# A nanobody interface with a single-stranded DNA-binding protein

The target is the single-stranded DNA-binding protein from Mycobacteroides.

Target sequence: MAESSVTFIGRLGGDVDLKFLSGGNTAVANFSLAHTPRKKEGNEWVDAGPTTWLNVKCFKAVAEGAADSLGRGDEVVVVGKLRTEEWIDKDTGGKRSKIVLLADTVAKSVKPRSQGSGSHSATTNNGWDGSDEEPPF

Starting nanobody, numbered sequentially along the chain: QVQLQESGGGLVQAGGSLRLSCAASGNTFNLKVMGWYRQAPGKEREFVAGILGKYPNYADSVKGRFTISRDNAKNTVYLQMNSLKPEDTAVYYCAARYLGGTEFYWGQGTQVTVSS

Predicted complex (target, then binder):
Amino acid sequence: MAESSVTFIGRLGGDVDLKFLSGGNTAVANFSLAHTPRKKEGNEWVDAGPTTWLNVKCFKAVAEGAADSLGRGDEVVVVGKLRTEEWIDKDTGGKRSKIVLLADTVAKSVKPRSQGSGSHSATTNNGWDGSDEEPPF
Amino acid sequence: QVQLQESGGGLVQAGGSLRLSCAASGNTFNLKVMGWYRQAPGKEREFVAGILGKYPNYADSVKGRFTISRDNAKNTVYLQMNSLKPEDTAVYYCAARYLGGTEFYWGQGTQVTVSS
């Protein structure tokens, strides 16, 4: 049957979380991506809605590449498959779940980043480093 | 093409500390995944610690006692072993591989012996 294949473009919300499994042989990396839709109002681009957050998981060479090359705020294109991860919450005993994008490919944007600094109107909805003085964004 | 040379092993009393070093030479470009394995007599080689960039990883049995670090300029990885126990007695092997690769290069090993 077909996979729930997606392409997601967003910026890392934090550092990559890298672990090695199976006695150190298999790399697994997790990171979060954020996308905030934009619209044109007059001559300006502004946020057009709340930030979408997506958890990304990748394995082996992709995980190692992500850990080696990516950091907070980097823009990436991820091609992969959506899956649900489930677990039992040890505090409540109830089932918990989250949607994860299992990455087949992660590509770092080569677009130069704005030379900006300090915090600005950015909020938690943007998922960007709040120390940027310019609007994120 | 890649040679790994361990040093720093020896005999130490329980509760003591040792620092292992492993220097890589040869074709070290993109040799970015480094770590330590150990093998006690009669047992299989087991993972101890690994590092890629700023991301260390540890076996549960050593977490909190051992610290892995790397000096990229020297292509050298270190294992600081604190609060050593007799169960840590083993030959410790340095391991390294290229980013995205599957095969490790191995050092010859250095003996660590922890006496009661």
């Amino acid at each position: 049957m077909a996979e729930s294949s997606v392409t997601f473009i967003g910026r890392l919300g934090g550092d990559v979380d890298l672990k090695f499994l199976s006695g150190g042989n298999t790399a697994v990396a997790n990171f979060s991506l954020a996308h905030t839709p934009r619209k044109k109002e007059g001559n300006e681009w502004v946020d057009a809605g709340p930030t979408t957050w997506l958890n990304v998981k990748c394995f082996k060479a992709v995980a190692e590449g992500a850990a080696d090359s990516l950091g907070r705020g980097d823009e990436v294109v991820v091609v992969g498959k959506l899956r649900t991860e489930e677990w039992i919450d040890k505090d409540t005993g109830g089932k918990r779940s989250k949607i994860v994008l299992l990455a087949d490919t992660v590509a770092k944007s080569v677009k130069p980043r704005s030379q900006g600094s300090g915090s600005h109107s950015a909020t938690t909805n943007n998922g960007w480093d709040g120390s940027d003085e310019e609007p994120p964004f | 093409q890649v040679q790994l040379q361990e040093s720093g092993g020896g005999l130490v009393q329980a509760g003591g500390s040792l620092r292992l070093s492993c220097a890589a030479s040869g074709n070290t470009f993109n040799l970015k995944v480094m770590g330590w394995y150990r093998q006690a007599p009669g047992k299989e080689r087991e993972f101890v610690a690994g590092i890629l960039g700023k991301y260390p990883n540890y076996a549960d049995s050593v977490k909190g006692r051992f610290t892995i670090s790397r000096d990229n300029a020297k292509n050298t990885v270190y294992l600081q072993m604190n609060s050593l126990k007799p169960e840590d007695t083993a030959v410790y092997y340095c391991a390294a591989r290229y980013l995205g690769g599957t095969e490790f290069y191995w050092g010859q090993g250095t003996q660590v012996t922890v006496s009661s």

All structures and binding effects described here come from computational prediction rather than measurement.

## The CDR loops along the target's strand and helix

The first variant applies V33I/Y55H/G101E to the starting design. The binder's Val33 grazes target Glu64, its Tyr55 rests against target Val16, Leu18 and Ala67 and hydrogen-bonds to the Val16 backbone, and its Gly101 has no lasting contact. The combination is expected to enhance affinity and becomes the template, the best design so far, on which further edits are made. Ile33 now presses against Glu64, His55 keeps the tyrosine's contacts while adding a hydrogen bond to the Ala67 backbone, and Glu101 remains unengaged. Either new interaction could help, but no edit can be credited alone.

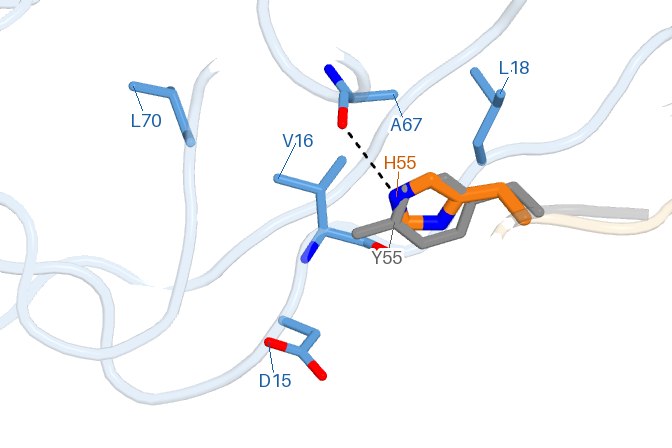
Y55H near target Asp15, Val16, Leu18, Ala67 and Leu70, with the old side chain gray, the new one orange and target residues blue. Here and below, any dashes link polar atoms that lie close in one sampled model; the text counts only contacts that most of the models share.

In N57L/L99N/F104L, the replaced Asn57 hydrogen-bonds to the backbone of target Leu18 and Phe20 and lies against Lys19 and Phe20. Binder Leu99 covers target Glu64 and Asp68, while Phe104 brushes target Gly24 and Asn25. Affinity is expected to fall sharply, and the template stays. No reliable binding mode emerges. Losing the polar group at 57 or the nonpolar surface at 99 could be responsible.

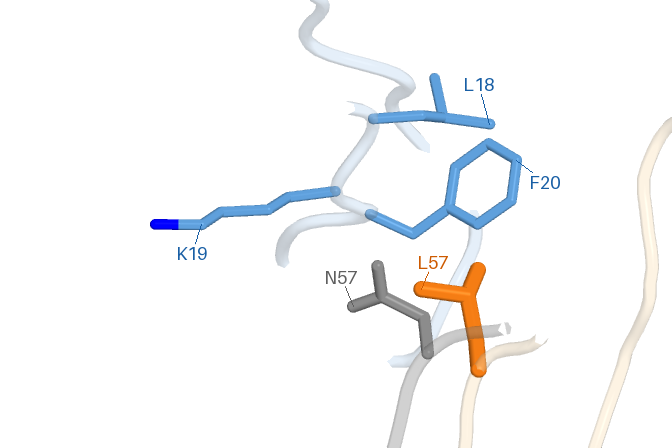
N57L with target Leu18, Lys19 and Phe20.

K54N replaces a CDR2 lysine that forms a salt bridge with target Asp15. Predicted affinity is essentially unchanged, and the edit is not adopted. Asn54 makes no persistent contact, suggesting that the salt bridge contributes little, as is common for ion pairs exposed to water.

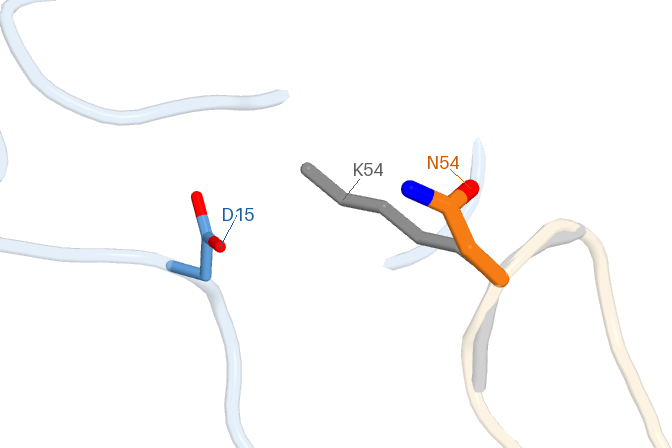
K54N beside target Asp15.

F104Q alters the CDR3 phenylalanine that skims target Gly24 and Asn25. This edit is expected to enhance affinity, and the variant becomes the template. Gln104 only grazes Asn25, so contacts do not explain the gain. A polar side chain may simply suit this lightly buried position better.

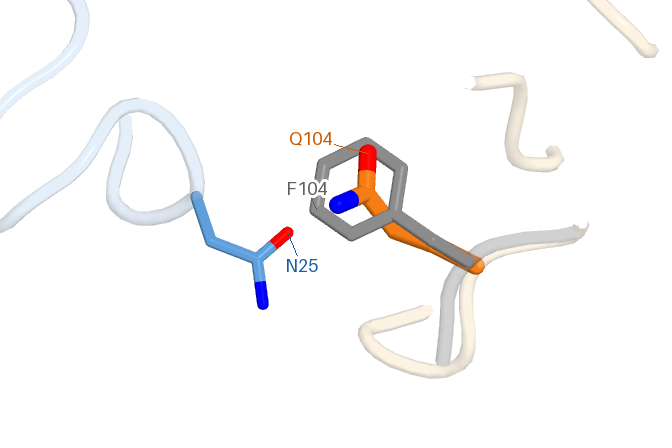
F104Q near target Asn25, with the old binder laid onto the new pose.

## CDR2 and the surface around target Phe20 and Glu64

H55T replaces the histidine that contacts target Val16, Leu18 and Ala67 and hydrogen-bonds to the Val16 and Ala67 backbones. A large reduction in affinity is expected, so His55 stays. Thr55 reaches only Leu18, and a new hydrogen bond from binder Gln104 to target Asn25 does not compensate. Threonine is probably too short to span the gap between strand and helix.

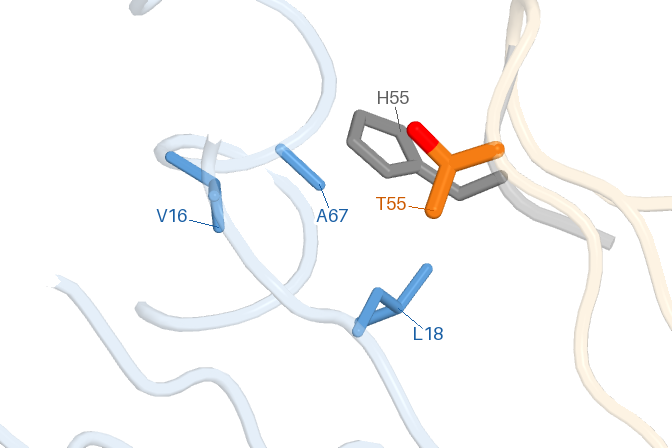
H55T with target Val16, Leu18 and Ala67.

The variant I33F/R97Y/L99K changes binder residues that share target Glu64. Ile33 lies against it and Phe20, Arg97 forms a salt bridge with it and a hydrogen bond to Asn25, and Leu99 covers it and Asp68. These edits are expected to reduce affinity greatly and are discarded. The complex cannot be modelled with confidence. Loss of the arginine and added bulk at 33 are plausible causes, but their effects are not separable here.

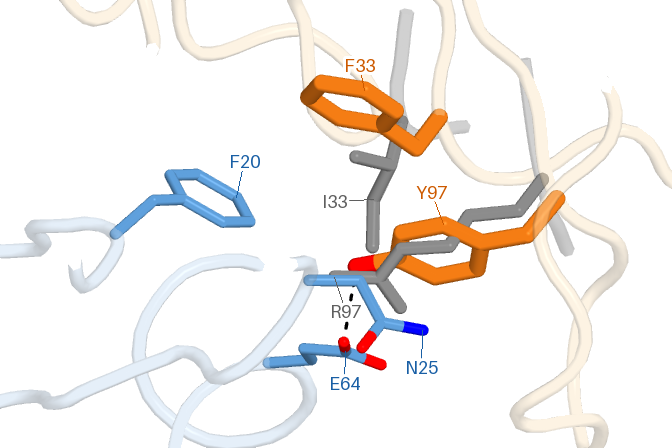
R97Y and I33F with target Phe20, Asn25 and Glu64.

G50N adds a side chain where the binder's glycine only just meets target Phe20. Affinity is expected to hold steady, and the template keeps Gly50. Asn50 settles against Phe20, while binder Asn57 loses its hydrogen bond to the target's Leu18 backbone. The gain and loss may offset each other.

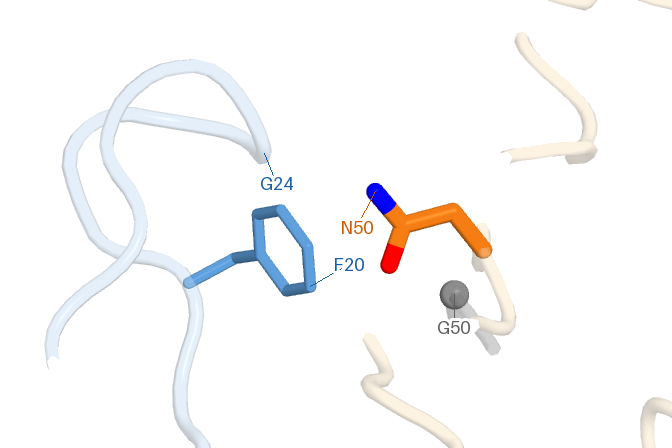
G50N with target Phe20 and Gly24.

K54T/R97K/L99G replaces Lys54, which has no stable contact in the current template, together with Arg97, bonded to target Glu64 and Asn25, and Leu99, which rests on target Glu64 and Asp68. The expected result is a severe loss of affinity, leaving the template unchanged. No dependable pose is found. Since position 54 tolerated asparagine, the CDR3 edits are the likelier cause: lysine keeps the charge but lacks arginine's hydrogen-bonding geometry, and glycine removes the leucine's packing surface.

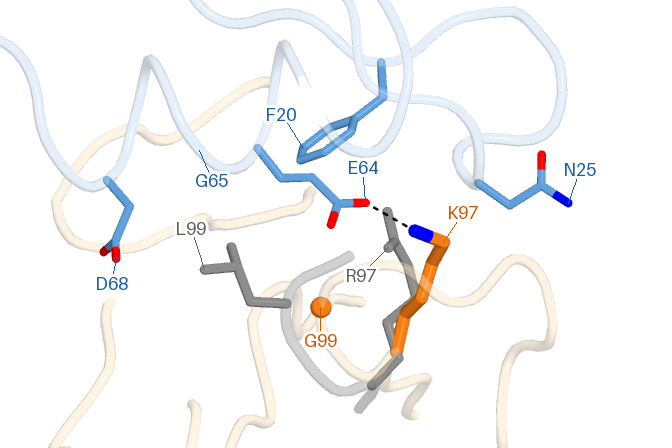
R97K and L99G with target Phe20, Asn25, Glu64, Gly65 and Asp68.

I33W enlarges the CDR1 residue in contact with target Phe20 and Glu64. It is expected to reduce affinity and is not kept. Trp33 retains only Phe20. Binder Leu52 trades target Leu18 for Ala67 and Asp68, and binder Asn57 loses its Lys19 contact and its hydrogen bond to the Phe20 backbone. The bulky indole appears to push CDR2 out of position.

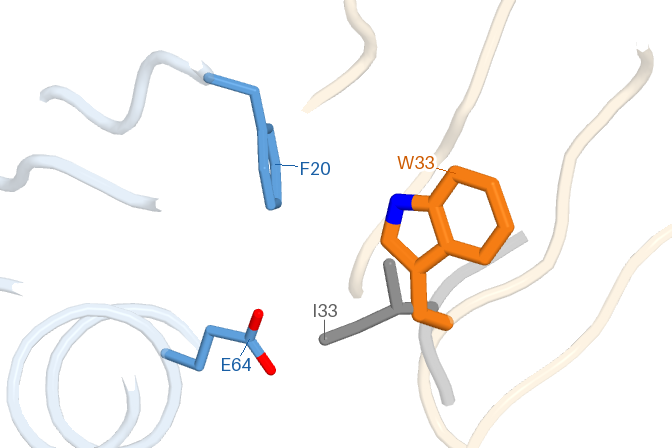
I33W with target Phe20 and Glu64.

R97E reverses the charge of the binder residue that pairs with target Glu64 and hydrogen-bonds to Asn25. On its own, this edit is expected to reduce affinity drastically, so Arg97 remains. The variant has no trustworthy pose, probably because a salt bridge gives way to repulsion between carboxylates. The result also makes loss of arginine a credible contributor in the combined variants containing R97Y and R97K.

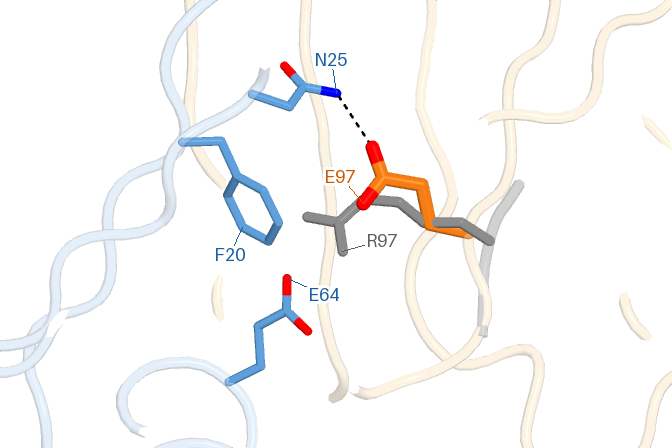
R97E with target Phe20, Asn25 and Glu64.

L52F puts an aromatic ring in place of the CDR2 leucine lying against target Leu18 and Glu64. Affinity is expected to drop steeply, and the template is retained. Phe52 keeps those neighbors and also reaches Phe20, Ala67 and Asp68, but binder Lys32 loses its packing against Asp68, and binder Ile33 its packing against Glu64. The ring seems to gain its own contacts by holding CDR1 away from the helix.

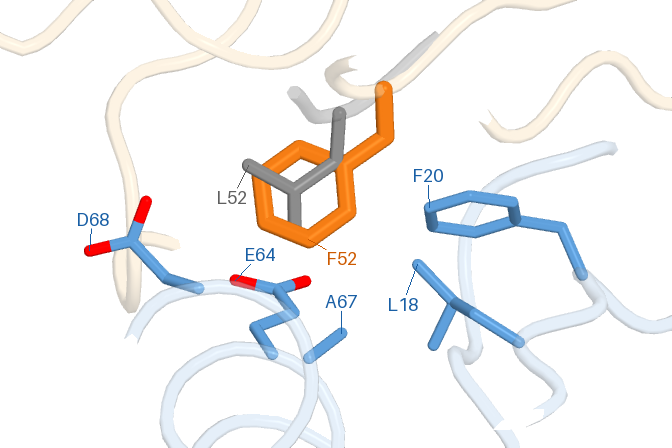
L52F among target Leu18, Phe20, Glu64, Ala67 and Asp68.

G50R introduces a long, charged side chain at the glycine that lightly touches target Phe20. No appreciable change in affinity is expected, and the edit is not carried forward. Arg50 lies along Phe20 and hydrogen-bonds to target Asn25 and the Gly24 backbone. In the binder's framework, however, Tyr37 loses its hydrogen bond to the Gly23 backbone, and Phe47 leaves Gly23 and Gly24. As with asparagine, new contacts apparently just replace existing ones.

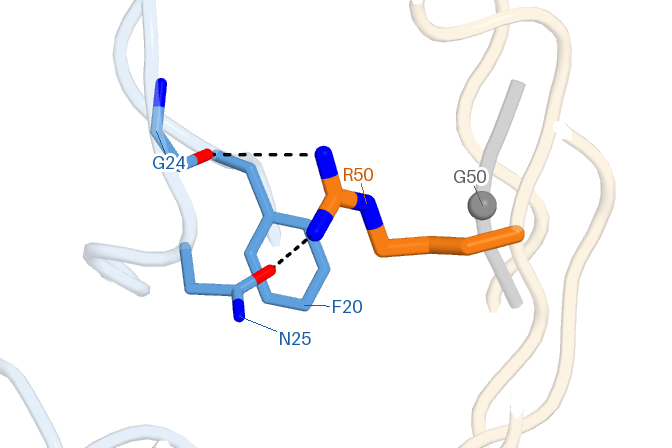
G50R with target Phe20, Gly24 and Asn25.

H55V substitutes a small nonpolar residue for the histidine linking target Val16, Leu18 and Ala67. The variant is expected to reduce affinity substantially and is set aside. Val55 touches only Leu18. Binder Leu52 gains target Phe20, but Tyr37 and Asn57 lose their hydrogen bonds to the target's Gly23 and Leu18 backbones, and Asn57 also leaves Lys19. The parallel with threonine suggests that position 55 needs reach and a hydrogen-bond donor at its far end, which both histidine and tyrosine supply.

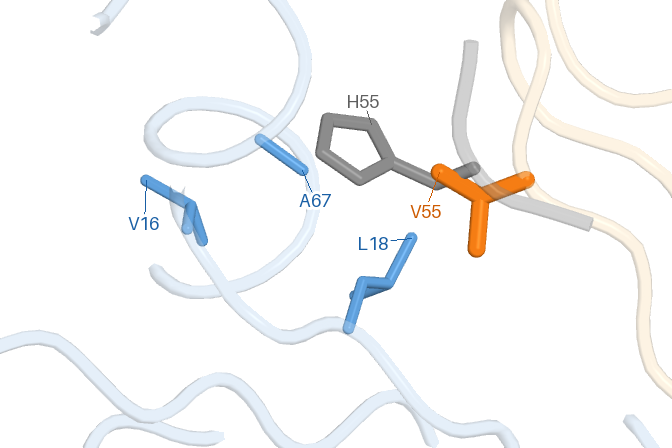
H55V with target Val16, Leu18 and Ala67.

## Around target Asp68, Lys19 and the helix face

K32N replaces the CDR1 lysine that lies against target Asp68 and forms a salt bridge with it. Reduced affinity is expected, so the lysine stays. Asn32 still hydrogen-bonds to Asp68, and binder Leu52 comes into contact with that residue too. A short, neutral amide is probably an incomplete substitute for lysine's charge and long aliphatic stem.

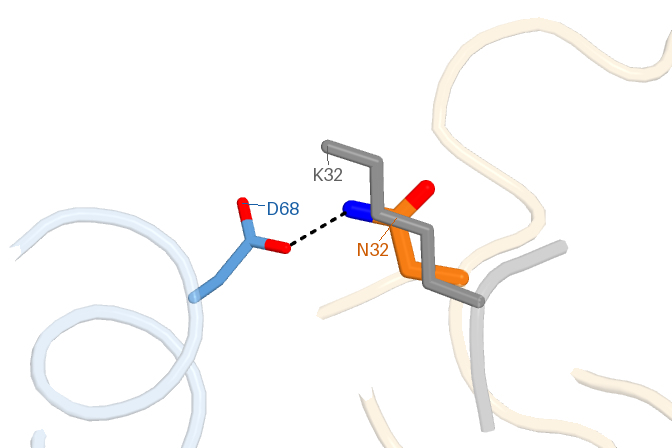
K32N beside target Asp68.

N57D adds a negative charge to the binder residue that contacts target Lys19 and Phe20 and hydrogen-bonds to the Leu18 and Phe20 backbones. It is expected to enhance affinity, and this variant becomes the template. Asp57 gives up the Leu18 bond but keeps the other contacts, while binder Leu52 extends to target Ala67 and Asp68. Attraction to Lys19 may contribute, although no salt bridge appears in the model.

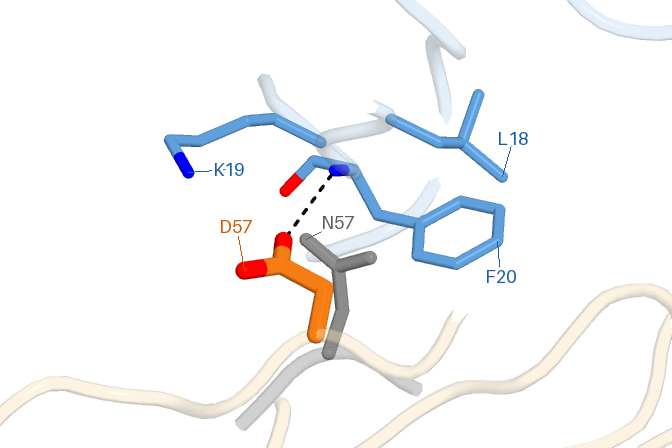
N57D with target Leu18, Lys19 and Phe20.

L99F enlarges the CDR3 leucine that covers target Glu64 and Asp68. The edit is expected to reduce affinity and is dropped. Phe99 keeps both contacts and adds target Gly65, and binder Gln104 gains a hydrogen bond to target Asn25. These contacts do not account for the loss, though a rigid ring may fit the helix less comfortably than leucine.

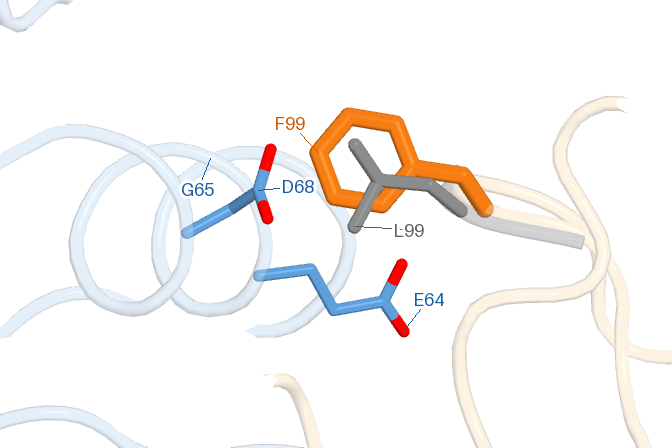
L99F with target Glu64, Gly65 and Asp68.

K32H/L52M/D57S changes the binder's Lys32, paired with target Asp68, its Leu52, nestled among Leu18, Glu64, Ala67 and Asp68, and its Asp57, set against Lys19 and Phe20. Together the edits are expected to reduce affinity heavily, and none is kept. Met52 and Ser57 preserve their predecessors' contacts, but His32 scarcely reaches Asp68. Elsewhere, binder Phe47 leaves target Gly23, Tyr37 meets Gly24, and Arg97 hydrogen-bonds to Asn25. The lost salt bridge is a likely contributor, consistent with K32N, though the charge removed at 57 may also matter.

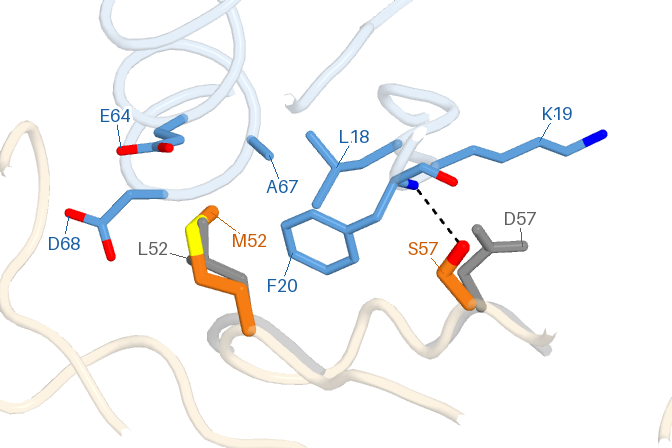
L52M and D57S with target Leu18, Lys19, Phe20, Glu64, Ala67 and Asp68.

G100P replaces the CDR3 glycine whose backbone hydrogen-bonds to target Glu64. Affinity is expected to decline, and the template stands. Pro100 rests on target Ala61, while binder Glu101 contacts Lys60 and takes over the backbone bond to Glu64. Proline has no amide hydrogen to donate, which probably forces the loop into a less favorable arrangement.

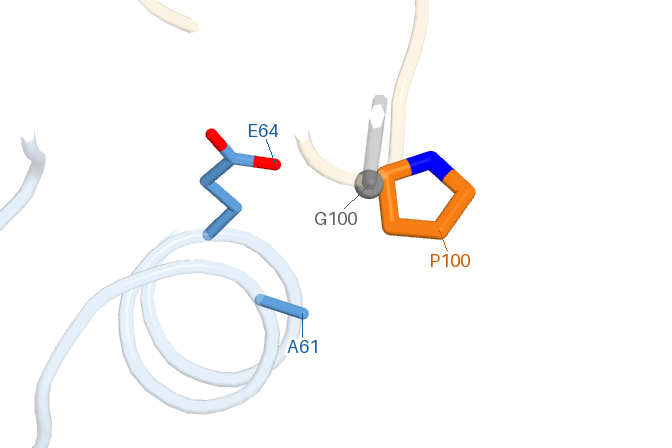
G100P with target Ala61 and Glu64.

## The interface as a whole

The best design carries V33I/Y55H/N57D/G101E/F104Q. It is expected to enhance affinity greatly over the starting nanobody, although its modelled interface is only moderately certain.

Final sequence: QVQLQESGGGLVQAGGSLRLSCAASGNTFNLKIMGWYRQAPGKEREFVAGILGKHPDYADSVKGRFTISRDNAKNTVYLQMNSLKPEDTAVYYCAARYLGETEQYWGQGTQVTVSS

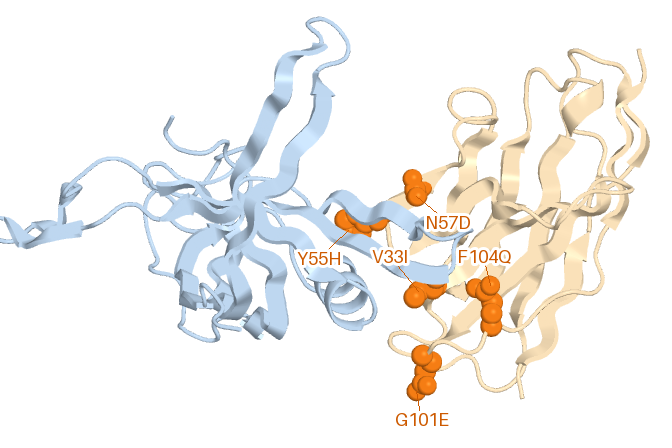
The final complex, with the target pale blue, the binder pale orange and side chains that differ from the start shown as orange spheres.

The predictions favor a binder that meets the target's acidic helix with positive charge: Arg97 for Glu64 and Lys32 for Asp68. Between these charges, they prefer medium-sized aliphatic side chains at binder positions 33, 52 and 99, with Gly100 offering its backbone to Glu64. Along the target's strand, they favor histidine at 55, bridging the Val16 and Ala67 backbones, and aspartate at 57, beside Lys19 and Phe20. Framework Phe47 covers target Phe20, Gly23 and Gly24. Binder position 104 does better with glutamine than phenylalanine, while the single edits at 50 and 54 make little difference.

The changes to avoid, according to these predictions, are aromatic bulk at 33, 52 or 99, short side chains at 55, proline at 100, and loss of the positive charge at 32 or 97. Additional contacts alone are a poor guide, since larger side chains here often gain them at the expense of their neighbors.